The target is a plasmid stabilization protein from Pseudomonadota, and the binder is a nanobody.

Target sequence: MKLSYEFNPIAEIELEQAVEYYESLLPGKGQELLDVAEEAIDFICTHPEASECRRGNIRSKVLLPAHRWHYTIHYRIKGEMILILAFAHQKQQPYYWLSRQ

Starting nanobody, numbered like the target straight along its chain: QVQLVESGGGLVQAGGTLKLSCAASGSISNLYSMAWYRQAPGKQRELVASIQSNGYEYYADSVKGRFTISKDNAENTLYLRMNSLKPEDTAVYYCKATERPNGKLRFYWGQGTQVTVSS

Modelled complex:
């Protein structure tokens, strides 16, 4: 059974900006990132507890393949829904998104 | 499936005000968010402001306090009120809509409207 999901507003903006950044570098590259991100979100919603807890009830899913994409999706399970807290570039300060709800 | 048409751009002197409009049409019942982006010559397109269906608003630091995003749900029209305009605000302004049918994201872009702020 697949859970629904929602973005924290800042996480949605992070994804949108990443997509636009790559699209500006090479037409189609932003769409490729979006497809990979949606695949990861689908995995999260289908298998919400498969990813390891790193801090309390927050779980993390690295985008694949990791040598091409340097992003991690941080989320929590909220009842029967996934709340995506961050679409984080791996060079960002760890846990910069921690106050998001 | 979603069509976006921007209007309201033009030439204005520094310190002036403009109000941009973006009329949305087509199959718009599933829109998750709408946003304004801008692109100055030789620069990458950048997010200016965003509004989600739940009412959350986001503003880039460069426009915070000067610009106001709003949406008229009855008219399906997105607005950007731009006060205290600066020459640095000169750009083509684009309307963007995000739809999430069945959890899959789709982005729609308008063709843009030119804003020119003279010093």
């Amino acid at each position: 059974m697949k859970l629904s999901y929602e973005f924290n507003p800042i996480a949605e903006i992070e994804l949108e900006q990443a997509v636009e950044y790559y699209e500006s570098l090479l037409p189609g590259k932003g769409q490729e990132l979006l497809d990979v991100a949606e695949e990861a979100i689908d995995f999260i919603c289908t298998h919400p507890e498969a990813s390891e807890c790193r801090r309390g009830n927050i779980r993390s899913k690295v985008l694949l393949p990791a040598h091409r994409w340097h992003y991690t999706i941080h989320y929590r399970i909220k009842g029967e829904m996934i709340l995506i807290l961050a679409f984080a570039h791996q060079k960002q300060q760890p846990y910069y998104w921690l106050s998001r709800q | 499936q979603v069509q976006l048409v921007e209007s309201g751009g033009g030439l204005v002197q520094a310190g002036g005000t403009l109000k941009l409009s973006c009329a949305a049409s087509g199959s718009i019942s599933n829109l998750y968010s709408m946003a304004w982006y801008r692109q100055a010559p030789g620069k990458q397109r950048e997010l200016v402001a965003s509004i989600q269906s739940n009412g959350y608003e986001y503003y880039a630091d460069s426009v915070k306090g000067r610009f106001t995003i709003s949406k008229d749900n009855a008219e399906n029209t997105l607005y950007l009120r731009m006060n205290s305009l600066k020459p640095e605000d000169t750009a083509v302004y684009y309307c963007k809509a995000t739809e999430r049918p069945n959890g899959k994201l789709r982005f729609y872009w308008g063709q843009g409207t030119q804003v020119t702020v003279s010093s």

No bench measurement stands behind what follows: the structures are modelled, and each effect is called from the interface score of a structure prediction model.

### Variant 1: positions 58 and 105

The starting nanobody is the first template. In CDR2, Y58 packs against the target's I13. In CDR3, L105 packs on the target's F7 and L34, while its backbone hydrogen-bonds to E38. What happens with Y58->L and L105->I together?

Prediction: the variant outperforms the template in silico by a wide margin and becomes the new template. L58 now rests on the target's I10 instead of I13. I105 keeps all its former contacts and also packs on E38. Both positions stay hydrophobic against a hydrophobic patch, which probably helps, but the pair was changed together, so neither substitution can claim the gain.

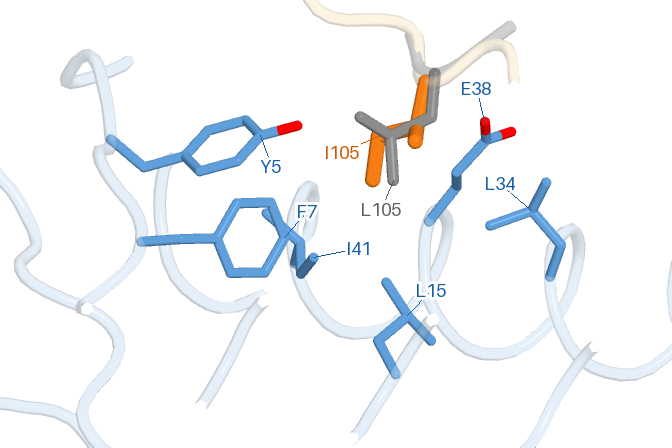
Close-up of L105->I, with the old side chain in gray, the new one in orange and the target's residues, including F7, L34 and E38, in blue. The close-ups each come from a single predicted structure, whose polar contacts are dashed; a bond that most other predictions lack is treated as absent in the text.

### Variant 2: positions 32 and 58

Y32, in CDR1, hydrogen-bonds to the target's E6 and to the backbone of F7, and packs on F7 and E12. L58 sits on I10. What do Y32->M and L58->Y do?

Prediction: predicted binding is improved, plainly, and this variant is the next template. M32 gives up both hydrogen bonds yet still packs on F7 and E12, and Y58 is back against I13. Methionine's flexible, hydrophobic side chain may suit F7 well enough to offset the lost polar contacts. The return of Y58 could matter just as much.

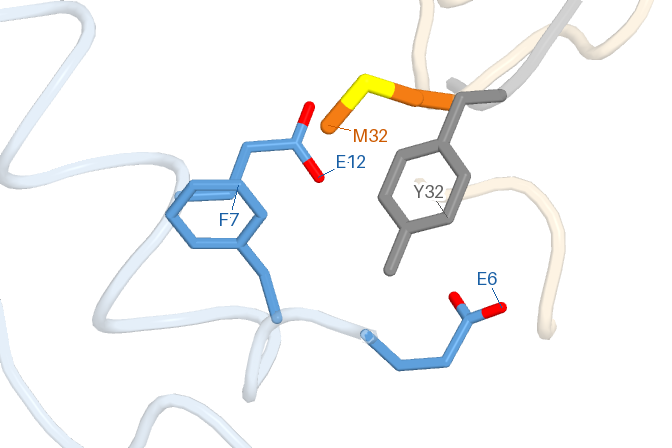
Close-up of Y32->M beside the target's E6, F7 and E12.

### Variant 3: positions 98 and 100

Both residues lie in CDR3. T98 hydrogen-bonds to and packs on the target's E16. R100 packs on Y5, hydrogen-bonds to its backbone and forms a salt bridge with E6. Can the template take T98->G with R100->N?

Prediction: this variant ranks far worse, so the template stays. G98 has no steady contact with the target, and N100 keeps only a hydrogen bond to Y5. The binder's K96 also loses its salt bridge with E16. A likely reason is that asparagine carries no charge, which leaves the acidic E6 without its partner.

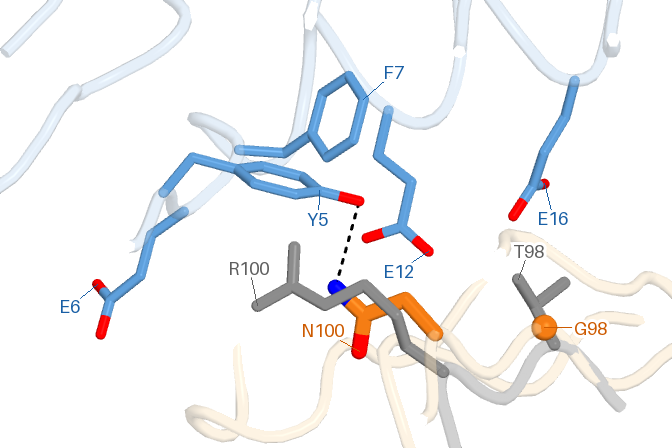
Close-up of T98->G and R100->N, with the target's Y5, E6, F7, E12 and E16.

### Variant 4: positions 58 and 107

Y58 packs on the target's I13, and F107, in CDR3, packs on E16, V19 and L34. How does the design respond to Y58->D and F107->N?

Prediction: a large predicted loss, and the template is kept. The model no longer places the binder with confidence, so there are no new contacts to read. Both substitutions replace an aromatic ring with a small polar or charged group beside hydrophobic target residues, a plausible cause of the trouble.

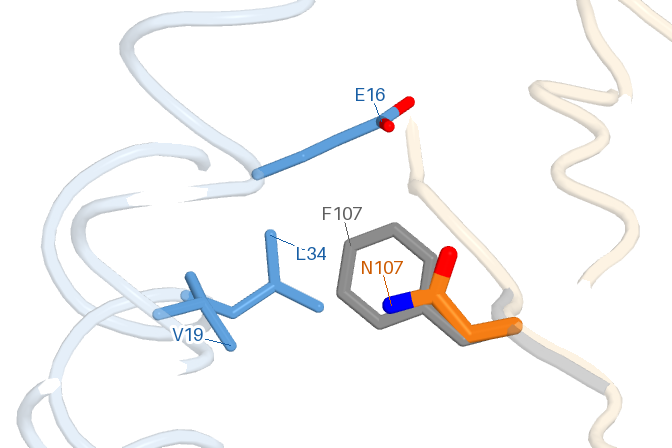
Close-up of F107->N laid onto the earlier design's pose, near the target's E16, V19 and L34.

### Variant 5: positions 98 and 105

T98 again contacts E16 through a hydrogen bond and packing. I105 packs on F7, L34 and E38, with its backbone hydrogen-bonded to E38. What follows from T98->S and I105->L, two conservative substitutions?

Prediction: conservative or not, the variant underperforms in silico by a wide margin, and the template holds. S98 hardly reaches E16. L105 keeps the backbone hydrogen bond but packs on the target's L15 and L34, no longer on F7, and M32 leaves F7 too. Reduced hydrophobic contact with F7 may explain part of the loss, though the two substitutions cannot be separated.

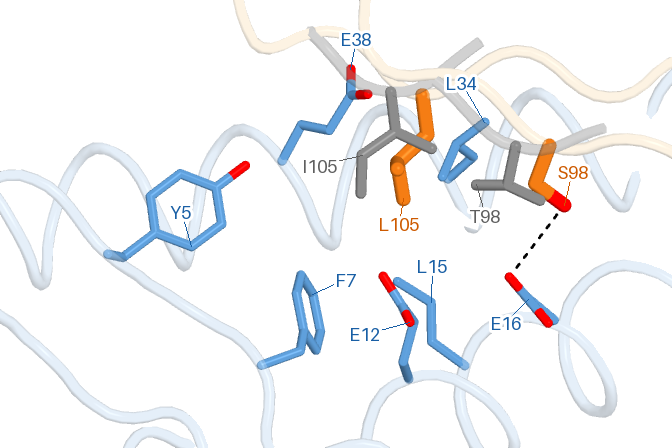
Close-up of T98->S and I105->L, with target residues including F7, L15, E16, L34 and E38.

### Variant 6: positions 52 and 107

Q52, in CDR2, packs on the target's P9. F107 packs on E16, V19 and L34. Would leucine serve at both places, as Q52->L and F107->L?

Prediction: the pair is predicted to impair binding severely, and the template does not change. Once more the model offers no trustworthy placement. Leucine is hydrophobic but has neither glutamine's polar group nor phenylalanine's ring, so greasiness alone is probably not enough here.

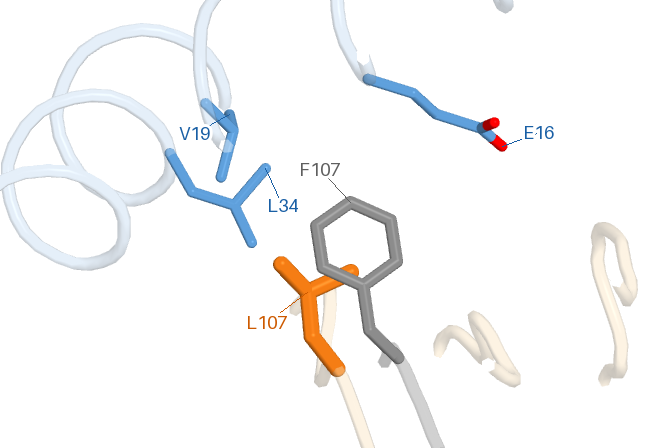
Close-up of F107->L near the target's E16, V19 and L34.

### Variant 7: positions 100 and 105

R100 packs on Y5, hydrogen-bonds to its backbone and pairs with E6. I105 packs on F7, L34 and E38. What do R100->V and I105->V do?

Prediction: predicted binding is greatly reduced, and the template remains in place. The binder's position becomes uncertain, so its contacts cannot be compared. Valine has no polar group to offer Y5 or E6, and at 105 it is smaller than isoleucine. Either shortfall could contribute.

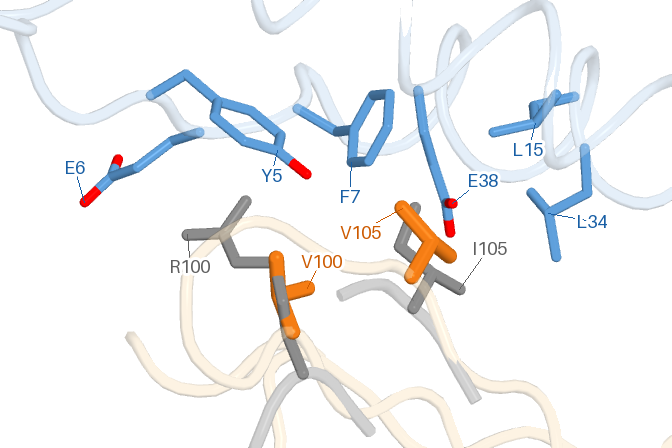
Close-up of R100->V and I105->V, with target residues including Y5, E6, F7 and L34.

### Variant 8: positions 54, 98 and 100

N54, in CDR2, makes only marginal contact with the target's P9. T98 still binds E16, and R100 still engages Y5 and E6. What if N54->S joins T98->G and R100->N?

Prediction: this variant ranks better, a plain gain, and becomes the template. S54 hydrogen-bonds to E6 through both its side chain and its backbone. N100 hydrogen-bonds to Y5, while G98 touches nothing steadily. The whole pose shifts, bringing Y37 and L47 onto the target's I13 and S50 onto P9. Variant 3 had the same substitutions at 98 and 100 without S54, so N54->S makes the difference in this setting, perhaps by giving E6 a new polar partner in place of R100.

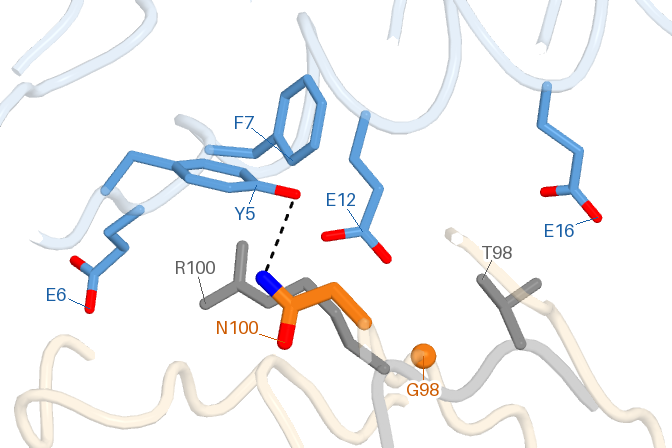
Close-up of T98->G and R100->N in this variant, with the target's Y5, E6, F7, E12 and E16.

### Variant 9: positions 52 and 56

In the shifted pose, Q52 packs on E6 and P9 and hydrogen-bonds to E12 and to the backbone of F7. Its CDR2 neighbor Y56 packs on P9. How do Q52->K and Y56->L fare?

Prediction: far worse than the template, which is retained. K52 keeps P9 and the bond to F7's backbone but loses E6 and E12. L56 has no steady contact, and S53 and S54 each lose a hydrogen bond to E6. Aromatic rings often pack well on proline, so losing the one at 56 is a likely part of the cost.

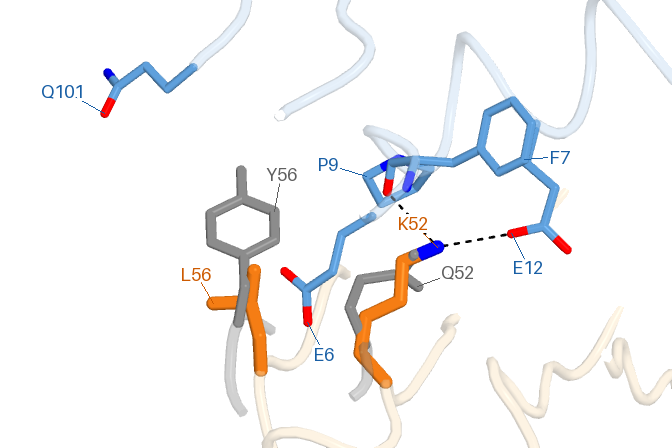
Close-up of Q52->K and Y56->L, with the target's E6, F7, P9, E12 and Q101.

### Variant 10: positions 50, 56 and 104

S50 and Y56, both in CDR2, pack on the target's P9, while K104, in CDR3, forms a salt bridge with E38. What is the effect of S50->T, Y56->E and K104->N?

Prediction: a large predicted loss leaves the template as it was, and the model cannot settle on a pose. The nanobody gains a negative charge and gives up a positive one while facing a target surface rich in glutamate. That is an unfavorable trade, though the contribution of each substitution is unknown.

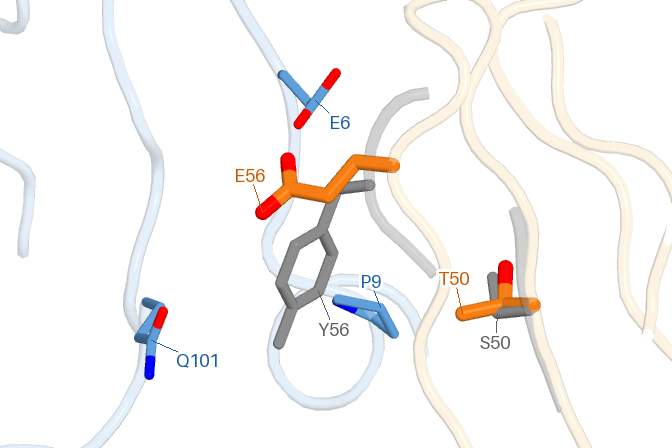
Close-up of S50->T and Y56->E laid onto the earlier design's pose, near the target's E6, P9 and Q101.

### Variant 11: positions 53 and 104

S53, in CDR2, hydrogen-bonds to the target's E6, and K104 pairs with E38. Does it matter if they become S53->A and K104->R?

Prediction: predicted binding is essentially unchanged, and the template is not replaced. A53 only grazes E6. R104 forms salt bridges with both D35 and E38 and packs on E38. Arginine preserves the positive charge that lysine supplied, which probably explains why position 104 tolerates it.

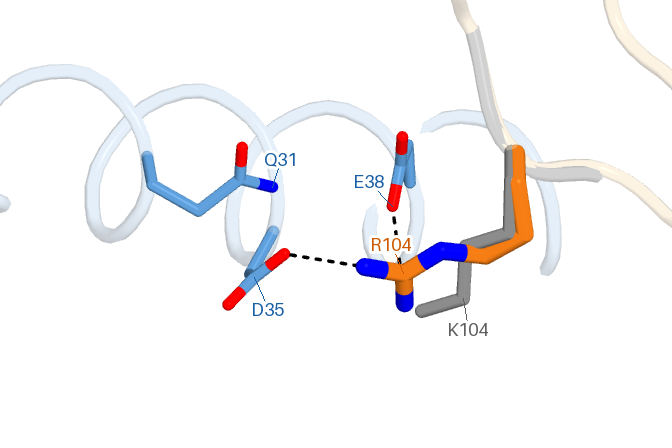
Close-up of K104->R, with the target's Q31, D35 and E38.

### Variant 12: positions 54 and 106

S54 holds E6 with side-chain and backbone hydrogen bonds. R106, in CDR3, has no steady contact with the target. What do S54->T and R106->K bring?

Prediction: the variant ranks far worse, and the template stands. T54 still hydrogen-bonds to E6 and packs on it, but the backbone bond is gone. Q52 also loses E12, and S53 loses E6. Threonine's additional methyl group may fit poorly at this spot. K106 touches nothing steadily, as R106 did, although its part in the loss is not excluded.

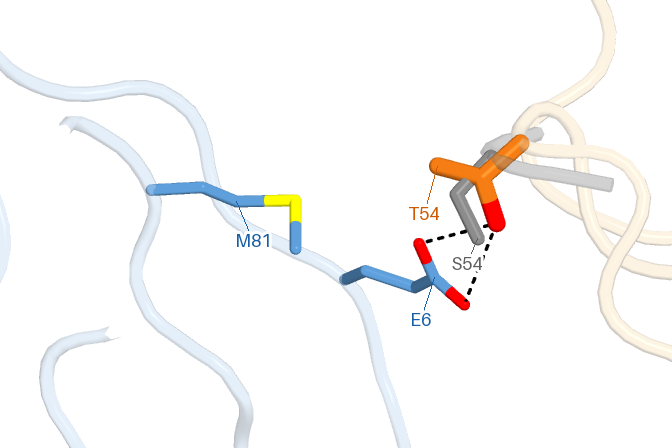
Close-up of S54->T, with the target's E6 and M81.

### Variant 13: positions 53, 57 and 104

S53 bonds to E6 and K104 to E38, while E57, in CDR2, makes no steady contact. What happens when E57->I is added to S53->A and K104->R?

Prediction: there is no real change in predicted binding, and the template carries on. A53 barely meets E6, R104 again pairs with D35 and E38, and I57 is as free of the target as E57 was. A side chain without target contact has little direct influence on the interface, even when its charge is removed.

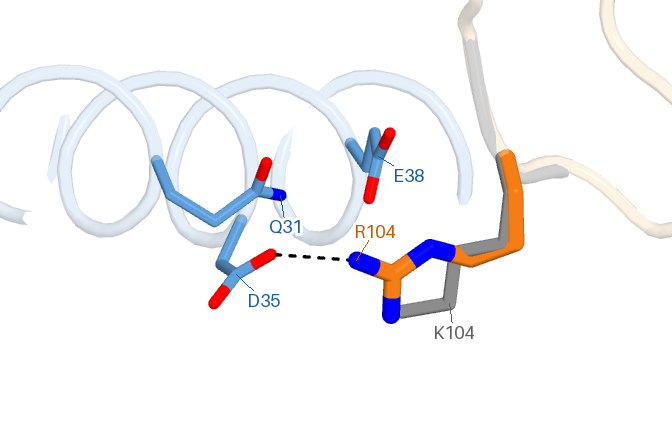
Close-up of K104->R in this variant, with the target's Q31, D35 and E38.

### Variant 14: positions 50, 56 and 100

S50 and Y56 pack on P9, and N100 hydrogen-bonds to Y5. How does the template take three charged residues, S50->D, Y56->R and N100->E?

Prediction: the variant is predicted to impair binding, plainly though not drastically, so the template is kept. D50 still packs on P9 but lies near E12, which has the same charge. R56 hydrogen-bonds to the backbone of Q101 but sits near the target's K78, another like-charged pair. E100 bonds to Y5 and packs on it. Repulsion at 50 and 56 is a reasonable explanation.

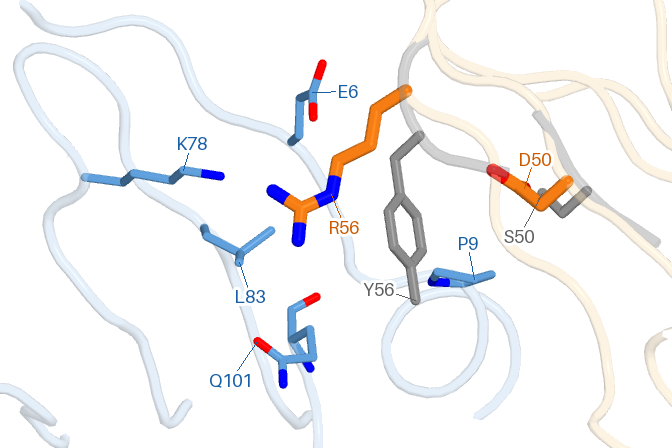
Close-up of S50->D and Y56->R, with target residues including E6, P9, K78 and Q101.

### Variant 15: positions 50 and 105

S50 packs on P9, and I105 packs on F7, L34 and E38 while its backbone bonds to E38. Can these positions accept S50->M and I105->Q?

Prediction: the variant underperforms in silico by a wide margin, leaving the template in force. No reliable pose emerges. Glutamine puts a polar group where isoleucine met hydrophobic F7 and L34, a probable handicap. The effect of M50 cannot be separated from it.

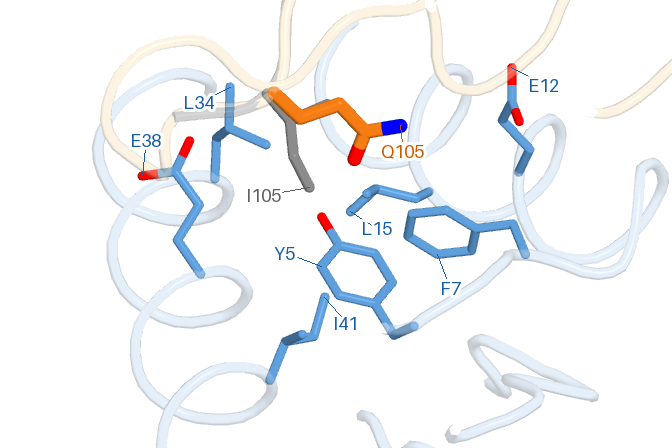
Close-up of I105->Q laid onto the earlier design's pose, near target residues including F7, L34 and E38.

### Variant 16: positions 102 and 104

N102, in CDR3, has no steady contact with the target, and K104 pairs with E38. What do N102->G and K104->R do?

Prediction: the variant ranks level with the template, which is retained. G102 is as uninvolved as N102 was, and R104 again reaches both D35 and E38. The second salt bridge brings no visible gain, perhaps because lysine already supplies the needed charge.

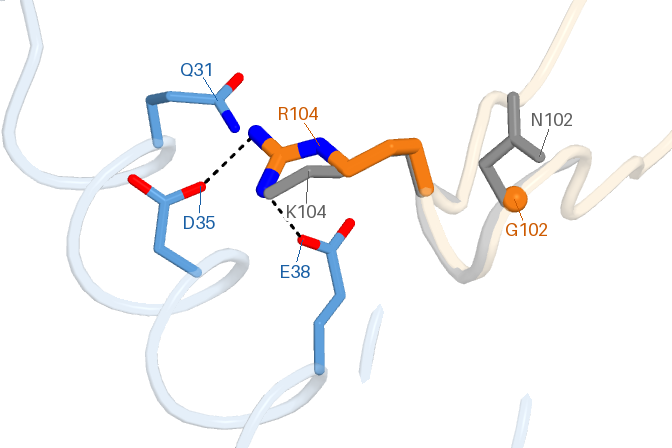
Close-up of N102->G and K104->R, with the target's Q31, D35 and E38.

### Variant 17: positions 50, 100 and 103

S50 packs on P9, N100 bonds to Y5, and G103, in CDR3, only brushes E38. What happens with S50->L, N100->R and G103->I?

Prediction: predicted binding is sharply reduced, and the template stays. Yet contacts are added: R100 regains Y5 and the salt bridge with E6, and I103 packs on K2, Y5, E38, I41, D42 and C45. The pose shifts, L50 makes only faint contacts, and Q52 loses E6 and the backbone of F7. The contacts do not fully explain the size of the loss, but bulky I103 may force the shift.

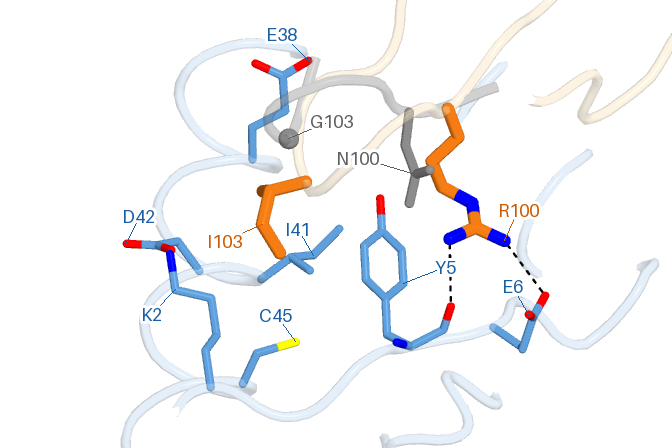
Close-up of N100->R and G103->I, with target residues including K2, Y5, E6, E38 and I41.

### Variant 18: positions 100 and 107

N100 hydrogen-bonds to Y5. F107, in the current pose, packs on E12 and E16. Do larger N100->Y and ring-bearing F107->H work?

Prediction: a large predicted loss, with the template unchanged and no dependable pose. Histidine keeps a ring, but a smaller and more polar one, which may not replace phenylalanine. Tyrosine's bulk at 100 could also be at fault.

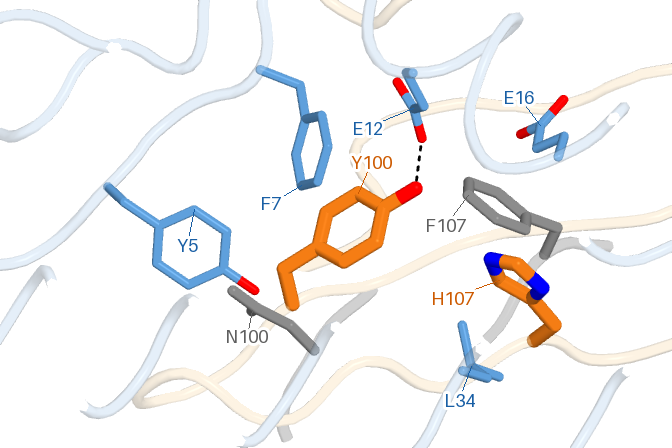
Close-up of N100->Y and F107->H, with the target's Y5, F7, E12, E16 and L34.

### Variant 19: positions 54 and 106

S54 holds E6 with its side chain and backbone, and R106 touches nothing steadily. What do S54->P and R106->Y do?

Prediction: the variant ranks far worse, and the template is retained. P54 has no steady contact, and Y106 finds none either. Y37 leaves I13, S50 leaves P9, and Q52 no longer packs on E6. Proline lacks serine's hydroxyl group, so the loss of polar contact with E6 is a likely factor.

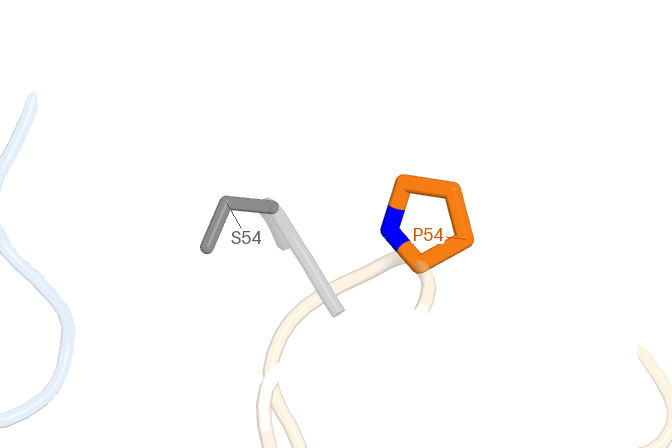
Close-up of S54->P with the earlier binder laid onto the new pose, where no target residue is near enough to be drawn.

### What this target wants from a binder

The best design is the template set by variant 8. It carries Y32->M, N54->S, T98->G, R100->N and L105->I, and is predicted to outperform the starting nanobody by a wide margin.

Final design: QVQLVESGGGLVQAGGTLKLSCAASGSISNLMSMAWYRQAPGKQRELVASIQSSGYEYYADSVKGRFTISKDNAENTLYLRMNSLKPEDTAVYYCKAGENPNGKIRFYWGQGTQVTVSS

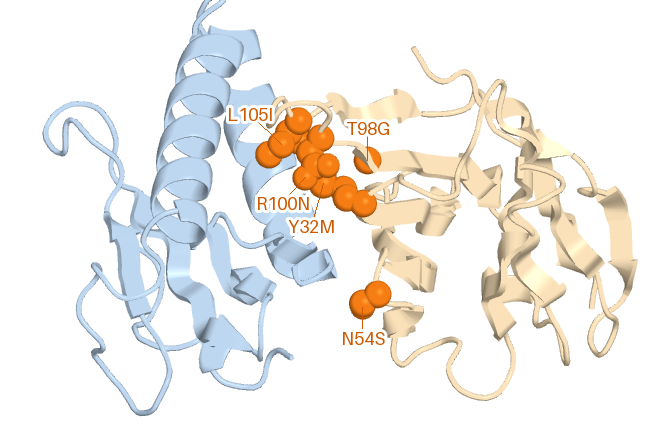
The whole modelled complex, target in pale blue and binder in pale orange, with the side chains that differ from the start as orange spheres.

The predictions favor hydrophobic side chains in the middle of the interface. Position 105 does best with isoleucine against F7 and L34; leucine, valine and glutamine all appear in variants that lose heavily. Position 107 seems to want phenylalanine, since asparagine, leucine and histidine fail there. Y56 on P9 also looks worth keeping. These losses all came with other substitutions, so the evidence is suggestive.

Around that center, the target presents acids. E6 is best met by serine at 54, the most clearly isolated gain; threonine and proline there rank far worse, each with a change at 106. Q52 serves E12 and the backbone of F7, and neither leucine nor lysine replaces it successfully. A positive charge at 104 suits E38, with lysine and arginine about equal. K96, which pairs with E12 and E16, was never varied.

Small residues seem to suit positions 50 and 103. Position 100 depends on its surroundings: asparagine works when S54 is present and fails beside N54. Positions 53, 57 and 102 tolerate the substitutions tried.

What to avoid, on these predictions, is negative charge facing the glutamates, polar groups at 105, and bulk added merely to gain contacts.